Q: The target is a SUF system NifU family Fe-S cluster assembly protein.

Target sequence: MNAEYFMKHSGEIETGLSEEDNIYKENILDHYKNPHNKGEIKHNSSIRELNPTCGDEITVFLEIKDSKVKDASFTGHGCAISQAGISMLTDKIKGMNINDVKKIKNEDIYKMLGIKITVPRIRCALLSLKAVNSAVKNYEIRNN

Starting minibinder: GFEKFIEAQRRFFKKYGGVDDEEFDEILKVFKKQLESEDYSEIDTPKDMFDFMFDILLEFLDRKNNQ

Backbone model:
């Protein structure tokens, strides 16, 4: 039983988890409450993505110059995971070459969030990456 | 023990989650009820337990901020 397992490992739980585990959760809450890069910016690509299962939506705005993400922002609404995810991802991609942005994998998003992503939350967690990839693709189609 | 874990979570959720004691007690009720369920077979480590309770906080905040 889960409670029995918890009691067997109470020493680790009583002293708290590692500082690293706590920091990831703090980051999620901070990015949810105080999102980085929220709002429309000057941009040359934008894409709206929707998670039809729960109604989460993200619009990503990218200013791409010299094949690099000069600036990135978002608007929208959704669960804490999707909102924190796009807040973190827009921070991550600033300054990156768009070819490197396209190499970001699902696993990189899970590592960025730092918590176990359950099956029901996979679409929330990956909405940010979907929106960014679509915005890069949109730019490439229109600008070569 | 369990009691020390709960009080550590209370401090964390209040400090970083912005919930008060009444809201935490509500989260705690959900957590205890779900712990009685066999559907949470993926809880294998202390980190899994913390992630599990943290997920309940996130769902609580989602409802609070979307209402």
């Amino acid at each position: 039983m889960n409670a029995e397992y918890f009691m067997k490992h109470s020493g680790e739980i009583e002293t708290g988890l590692s500082e690293e585990d706590n920091i990831y959760k703090e980051n999620i809450l901070d990015h949810y409450k105080n999102p980085h890069n929220k709002g429309e910016i000057k941009h040359n690509s934008s894409i709206r993505e929707l998670n039809p299962t729960c109604g989460d939506e993200i619009t990503v705005f990218l200013e791409i110059k010299d094949s690099k993400v000069k600036d990135a922002s978002f608007t929208g609404h959704g669960c804490a995971i999707s909102q924190a995810g796009i807040s973190m991802l827009t921070d991550k991609i600033k300054g990156m070459n768009i070819n490197d942005v396209k190499k970001i994998k699902n696993e990189d998003i899970y590592k960025m969030l730092g918590i176990k992503i359950t099956v029901p939350r996979i679409r929330c967690a990956l909405l940010s990456l979907k929106a960014v990839n679509s915005a890069v693709k949109n730019y490439e189609i229109r600008n070569n | 023990g369990f009691e020390k874990f709960i009080e550590a979570q209370r401090r964390f959720f209040k400090k970083y989650g912005g919930v008060d004691d009444e809201e935490f007690d509500e989260i705690l009720k959900v957590f205890k009820k779900q712990l009685e369920s066999e559907d949470y077979s993926e809880i294998d480590t202390p980190k899994d337990m913390f992630d599990f309770m943290f997920d309940i906080l996130l769902e609580f905040l989602d409802r609070k901020n979307n209402q």

A: All structures and binding effects discussed here are computed predictions rather than measurements.

Q: With the starting design as the template, what does Tyr40→Glu/Asp44→Leu/Leu61→Phe do?

A: The original residues only graze the target: Tyr40 at Asn2, Asp44 at Tyr5, and Leu61 at Leu29 and Tyr32. The mutant is predicted to weaken binding. Phe61 rests against target Tyr32 and Lys33, and Glu40 against Met1, but the binder loses hydrogen bonds to Gly114 and Lys116, which may outweigh the added packing.

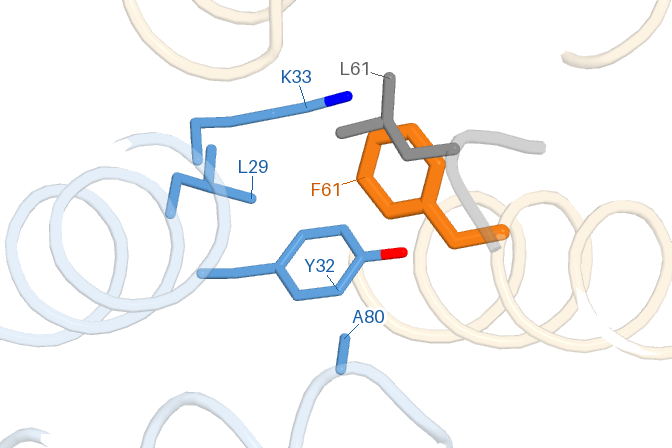
Leu61→Phe, with the old side chain gray, the new one orange, and target Leu29, Tyr32 and Lys33 blue. Dashes in these pictures mark polar contacts in a single prediction; the description keeps to bonds found in a majority of the models.

Q: How about Ile43→Asn/Asp62→Ile/Asn65→Ser?

A: Loop residue Ile43 brushes target Tyr5. In helix 3, Asp62 contacts target Cys79 and hydrogen-bonds to the Ala80 backbone, while Asn65 bonds to target Tyr32. The calculation strongly disfavors this mutant and finds no reliable binding arrangement. Isoleucine's side chain cannot accept a hydrogen bond as aspartate's does, which is one possible cause.

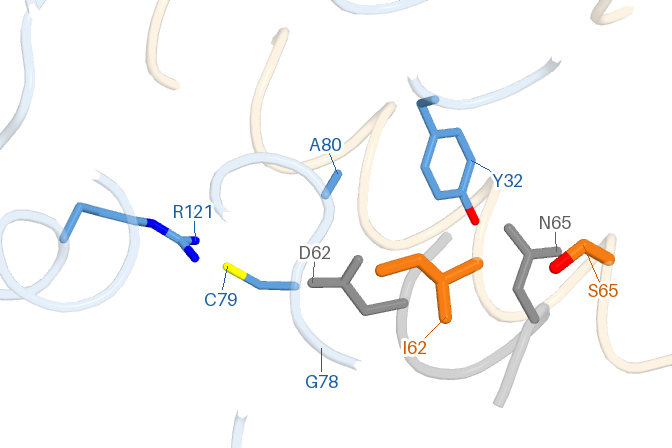
Asp62→Ile/Asn65→Ser beside target Tyr32, Cys79 and Ala80.

Q: What happens with Asp51→Asn/Glu59→Ile/Leu61→Arg?

A: All lie in helix 3. Asp51 forms a salt bridge with target Lys25 and contacts Ile115 and Lys116; Glu59 skims target Arg121, and Leu61 skims Leu29 and Tyr32. The combination is predicted to be severely damaging, leaving the binder's placement uncertain. Removing two acids and adding an arginine probably suits these positively charged neighbors poorly.

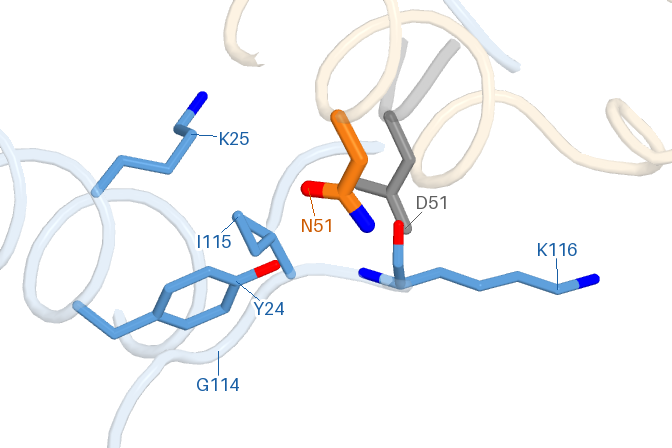
Asp51→Asn with target Lys25, Ile115 and Lys116.

Q: And Phe12→Asn/Leu58→Glu/Asp62→Trp?

A: Phe12, in helix 1, lies against target Asn22, Lys25 and Glu26. Leu58 covers target Ala80 and Ile81, and Asp62 meets Cys79 and Ala80. The modelled interaction gets much weaker, and no dependable complex emerges. Glutamate on a nonpolar patch may be costly, though either other substitution could contribute.

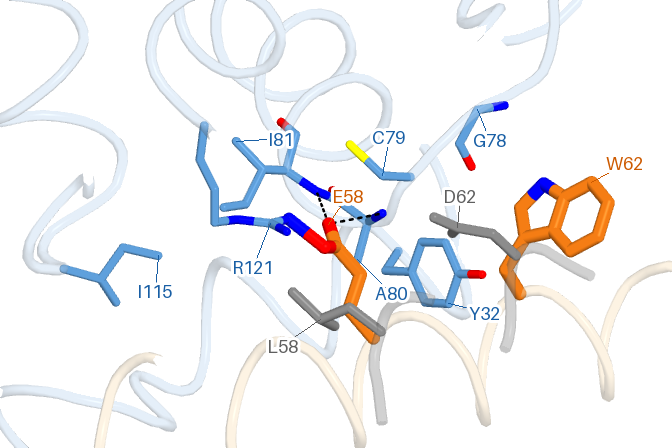
Leu58→Glu/Asp62→Trp near target Cys79, Ala80 and Ile81.

Q: What about Lys4→Arg/Phe50→Tyr/Phe54→Ile?

A: Lys4, in helix 1, touches target Glu14. In helix 3, Phe50 contacts target Leu17 and Lys25, and Phe54 nestles among target Lys25, Ile28, Leu29 and Ile115. This is predicted to weaken binding greatly, with no trustworthy placement. A shorter, branched isoleucine may fail to fill the space the ring occupies.

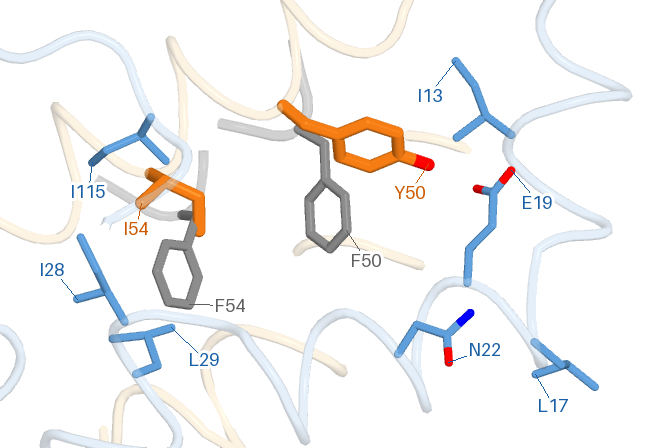
Phe50→Tyr/Phe54→Ile among target Leu17, Ile28, Leu29 and Ile115.

Q: How does Phe2→Met/Asp44→Thr/Lys47→Glu fare?

A: Phe2 leans on target Phe6, Asp44 grazes Tyr5, and Lys47 contacts target Asp21 while hydrogen-bonding to the Gly114 backbone. The mutant is disfavored by the calculation. Met2 finds target Met7 and Ser10, but Glu47 puts a negative charge near Asp21, suggesting repulsion. Binder Asp51 also loses its hold on target Ile115 and Lys116.

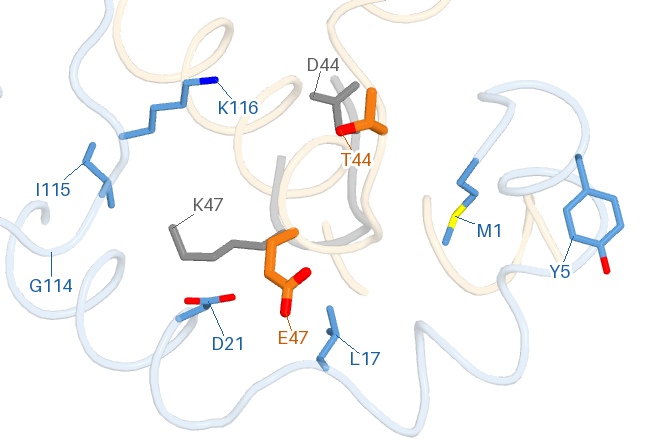
Asp44→Thr/Lys47→Glu with target Met1, Tyr5, Asp21 and Gly114.

Q: What does Leu35→Pro/Phe54→Leu do?

A: Leu35, in helix 2, lightly touches target Met1 and Asn2, while Phe54 occupies the target patch around Ile28, Leu29 and Ile115. Predicted binding is far weaker, and the complex cannot be placed with confidence. Both aliphatic replacements at 54 now appear in poor mutants, hinting that the ring matters, but proline could also disrupt helix 2.

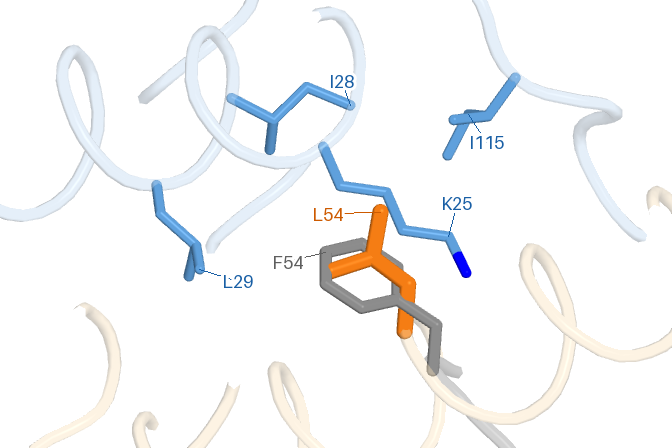
Phe54→Leu facing target Lys25, Ile28, Leu29 and Ile115.

Q: And Lys32→Leu/Phe50→Gln/Glu59→Asp?

A: Lys32, in helix 2, has no consistent target contact. Phe50 sits on target Leu17 and Lys25, and Glu59 just reaches Arg121. This mutant is predicted to be advantageous and becomes the template. Asp59 forms a salt bridge with target Arg121, Gln50 makes only faint contacts, and Leu32 stays off the interface. The new charge pair may compensate for reduced packing at 50.

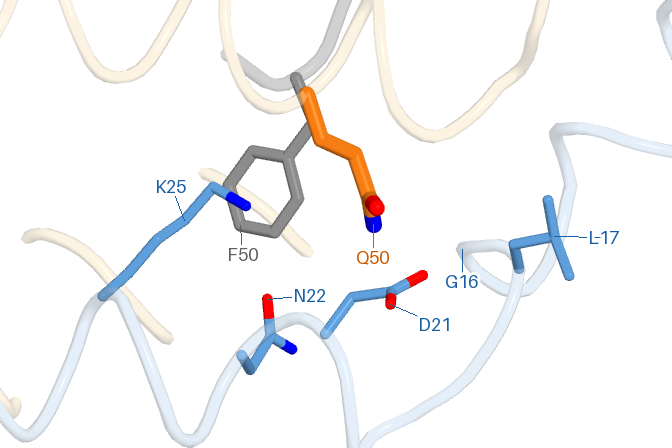
Phe50→Gln near target Leu17, Asn22 and Lys25.

Q: On that template, what about Gly1→Tyr/Phe2→Trp/Leu61→Glu?

A: Gly1 hydrogen-bonds through its backbone to target Ser10 and Glu14, Phe2 meets Phe6, and Leu61 brushes Leu29 and Tyr32. The calculation heavily disfavors the change. Tyr1 now contacts target Gly11 and Trp2 contacts Met7, while Glu61 scarcely reaches Tyr32. Binder Phe5 and Phe31 both leave target Phe6, so the bulkier N-terminus may disturb an aromatic cluster.

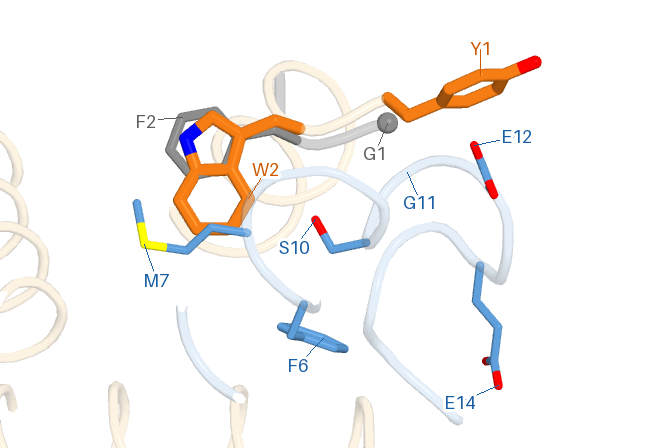
Gly1→Tyr/Phe2→Trp beside target Phe6, Met7, Ser10 and Gly11.

Q: What follows from Phe2→Ile/Ser37→Tyr/Gln67→Trp?

A: Phe2 contacts target Phe6, loop residue Ser37 grazes Asn2, and the terminal Gln67 has no stable partner. The modelled interaction gets weaker. Ile2 touches target Phe6 and Met7, Trp67 reaches His77 and Gly78, and Tyr37 makes no lasting contact. Binder Phe31 separates from target Phe6, but the contacts do not clearly explain the decline.

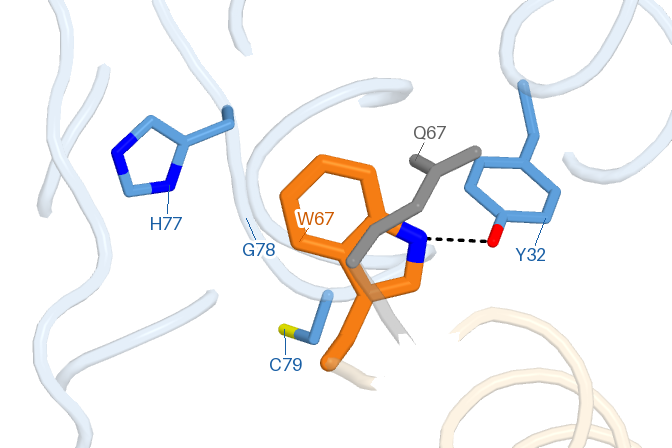
Gln67→Trp near target His77 and Gly78, with the old binder overlaid on the new pose.

Q: How about Phe5→Val/Gln34→His/Gln67→Leu?

A: Phe5, in helix 1, lies against target Phe6 and Ile13; neither glutamine steadily engages the target. These substitutions are predicted to be damaging. Val5 contacts target Glu14 instead, and the binder's loop loses bonds from Glu42 to target Lys116 and from Thr45 to target Tyr5. Valine may be too small to reproduce the ring's packing.

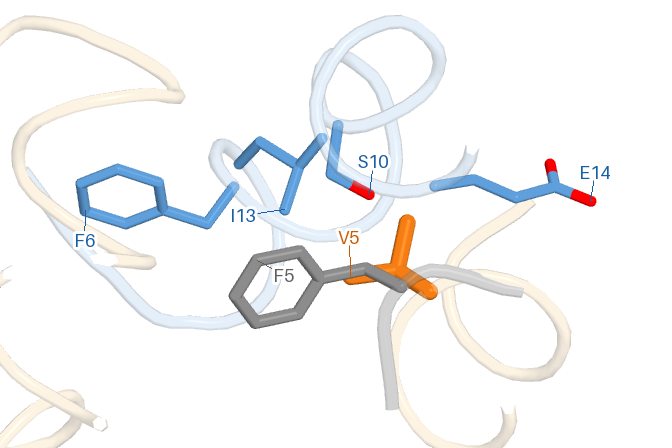
Phe5→Val with target Phe6, Ile13 and Glu14.

Q: And Tyr40→Ser/Met49→Ser/Leu61→Phe?

A: Met49, in helix 3, rests on target Tyr5 and Phe6. Tyr40 skims target Met1, and Leu61 skims Leu29 and Tyr32. The mutant is predicted to weaken binding. Phe61 again meets target Tyr32 and Lys33, but neither serine holds a contact, and the same loop bonds disappear. Losing methionine's nonpolar surface plausibly contributes.

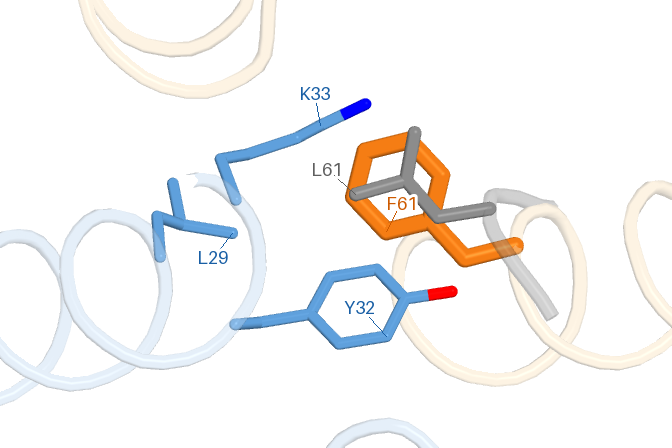
Leu61→Phe alongside target Leu29, Tyr32 and Lys33.

Q: What is the effect of Phe2→Asp/Phe12→Ile/Lys47→Met?

A: On the target, Phe2 touches Phe6; Phe12 spans Asn22, Lys25 and Glu26; and Lys47 engages Asp21 and Gly114. The change is predicted to be highly damaging, with no credible docked structure. Removing two aromatic rings and a positive charge near Asp21 probably undermines several contacts at once.

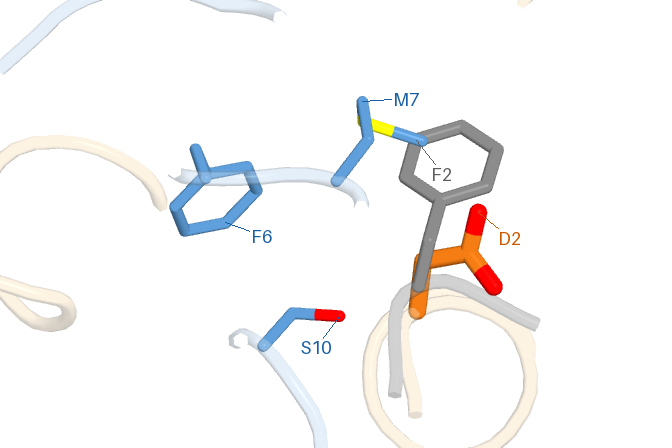
Phe2→Asp near target Phe6, Met7 and Ser10.

Q: How does Tyr16→Leu/Asp44→Glu/Pro46→Val compare?

A: Tyr16 contacts target Glu26 and Lys33, and Asp44 brushes Met1 and Tyr5. Pro46, opening helix 3, fits against target Glu12, Ile13 and Leu17. The calculation disfavors this mutant. Leu16 preserves the tyrosine's contacts, but Glu44 has no steady partner and Val46 retains only Ile13. Proline's compact ring may seat the start of the helix better.

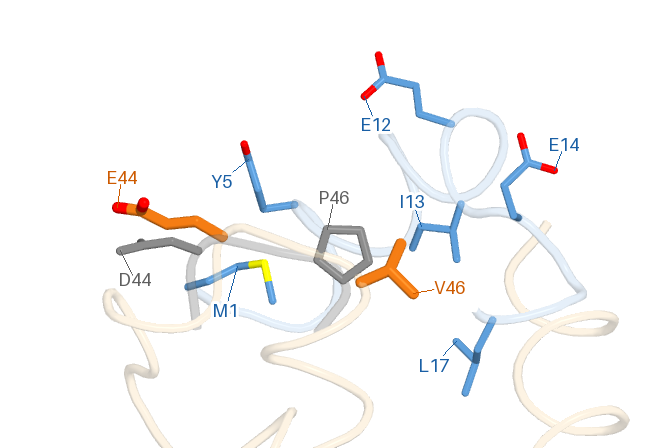
Asp44→Glu/Pro46→Val with target Tyr5, Glu12, Ile13 and Leu17.

Q: What about Pro46→Trp/Asp55→Ala/Asp62→Met?

A: Pro46 has those same contacts, Asp55 forms a salt bridge with target Arg121, and Asp62 meets target Cys79 and Ala80. The modelled interaction gets far weaker. The binder shifts, bringing Trp46 against target Phe6, Ser10 and Ile13, and Met62 against Tyr32, Gly78 and Cys79. Ala55 still touches Arg121 but cannot pair with its charge. Lost polar bonds and added bulk at 46 are both plausible causes.

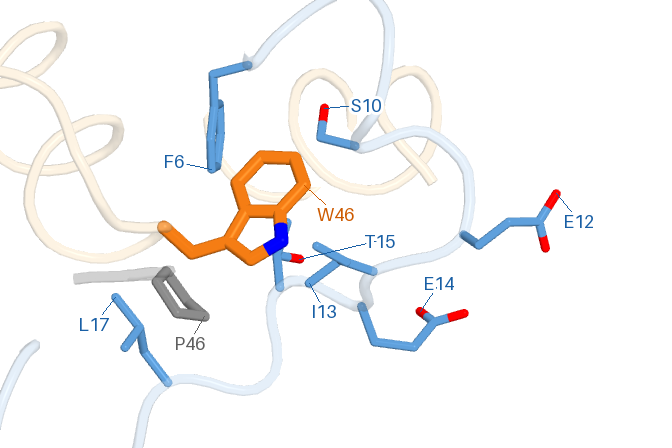
Pro46→Trp among target Phe6, Ser10, Ile13 and Leu17.

Q: What happens with Gln9→Arg/Gln50→Trp?

A: Gln9, in helix 1, lacks a regular partner, and Gln50 only grazes target Gly16, Leu17, Asp21, Asn22 and Lys25. The pair is predicted to strengthen binding, so this mutant becomes the template. Arg9 forms a salt bridge with target Glu14. Trp50 presses against target Leu17, Asp21 and Lys25 and hydrogen-bonds to Asn22. A broad ring with a donor nitrogen seems suited to this partly polar surface, though either substitution could drive the gain.

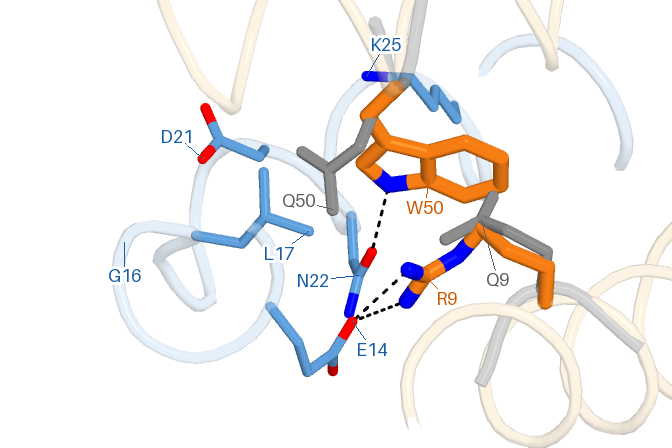
Gln9→Arg/Gln50→Trp with target Glu14, Leu17, Asn22 and Lys25.

Q: And Gly17→Ala/Phe52→Leu/Asn65→Asp?

A: Gly17, in helix 1, scarcely touches target Leu29, Phe52 has no persistent target contact, and Asn65 hydrogen-bonds to target Tyr32. Favored by the calculation, this mutant becomes the template. Ala17 settles on Leu29 and makes a backbone hydrogen bond to target Lys33, while Asp65 keeps the Tyr32 bond and adds packing. The binder shifts, and its Asn66 bonds to target Gly78 as its Phe2 leaves Met7 and Ser10. A closer fit around Leu29 and Tyr32 may explain the improvement.

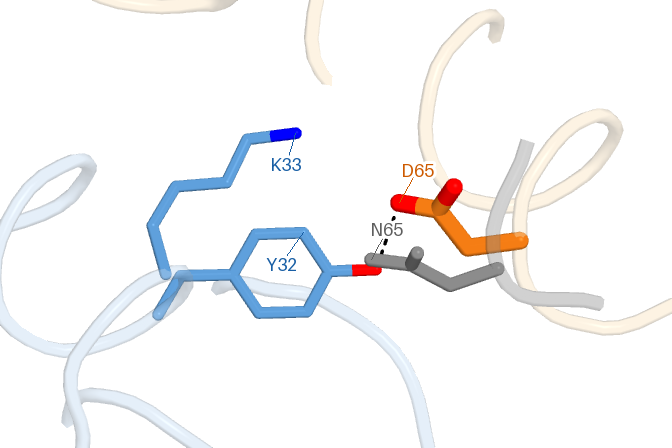
Asn65→Asp beside target Tyr32 and Lys33.

Q: Which design is best overall?

A: The current template, which is predicted to bind far better than the start and has a confidently modelled interface. It carries Gln9→Arg/Gly17→Ala/Lys32→Leu/Phe50→Trp/Phe52→Leu/Glu59→Asp/Asn65→Asp.

Final sequence: GFEKFIEARRRFFKKYAGVDDEEFDEILKVFLKQLESEDYSEIDTPKDMWDLMFDILLDFLDRKDNQ

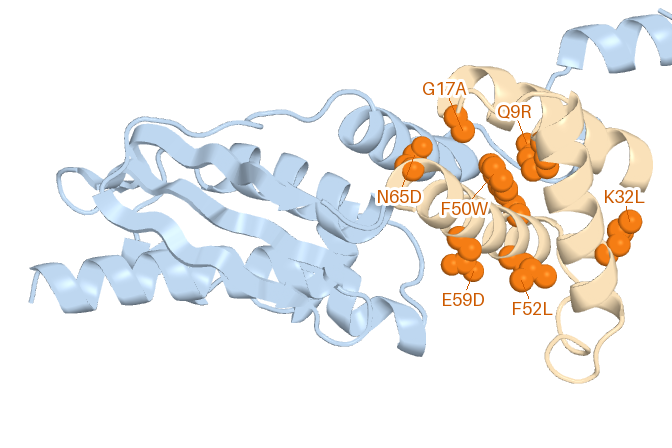
The final complex, with the target pale blue, the binder pale orange, and side chains differing from the start as orange spheres.

Q: What does this target want from a binder?

A: The predictions favor a nonpolar face on helix 3: Pro46 against target Leu17, Trp50 between Leu17 and Lys25, Phe54 on Ile28, Leu29 and Ile115, and Leu58 on Ile81. Binder acids border it, with Asp51 pairing with target Lys25, Asp55 and Asp59 with Arg121, and Asp62 and Asp65 meeting Cys79 and Tyr32. Helix 1 adds aromatic packing from Phe5, Phe12 and Tyr16, a small Ala17 on target Leu29, and a positive Arg9, which pairs with target Glu12 in the final model.

They disfavor mutants that shrink the rings at binder positions 5, 12 or 54, remove the acids at 51, 55 or 62, replace Pro46, or put glutamate at 47 or 58. Because every mutant combines substitutions, each of these preferences remains an inference.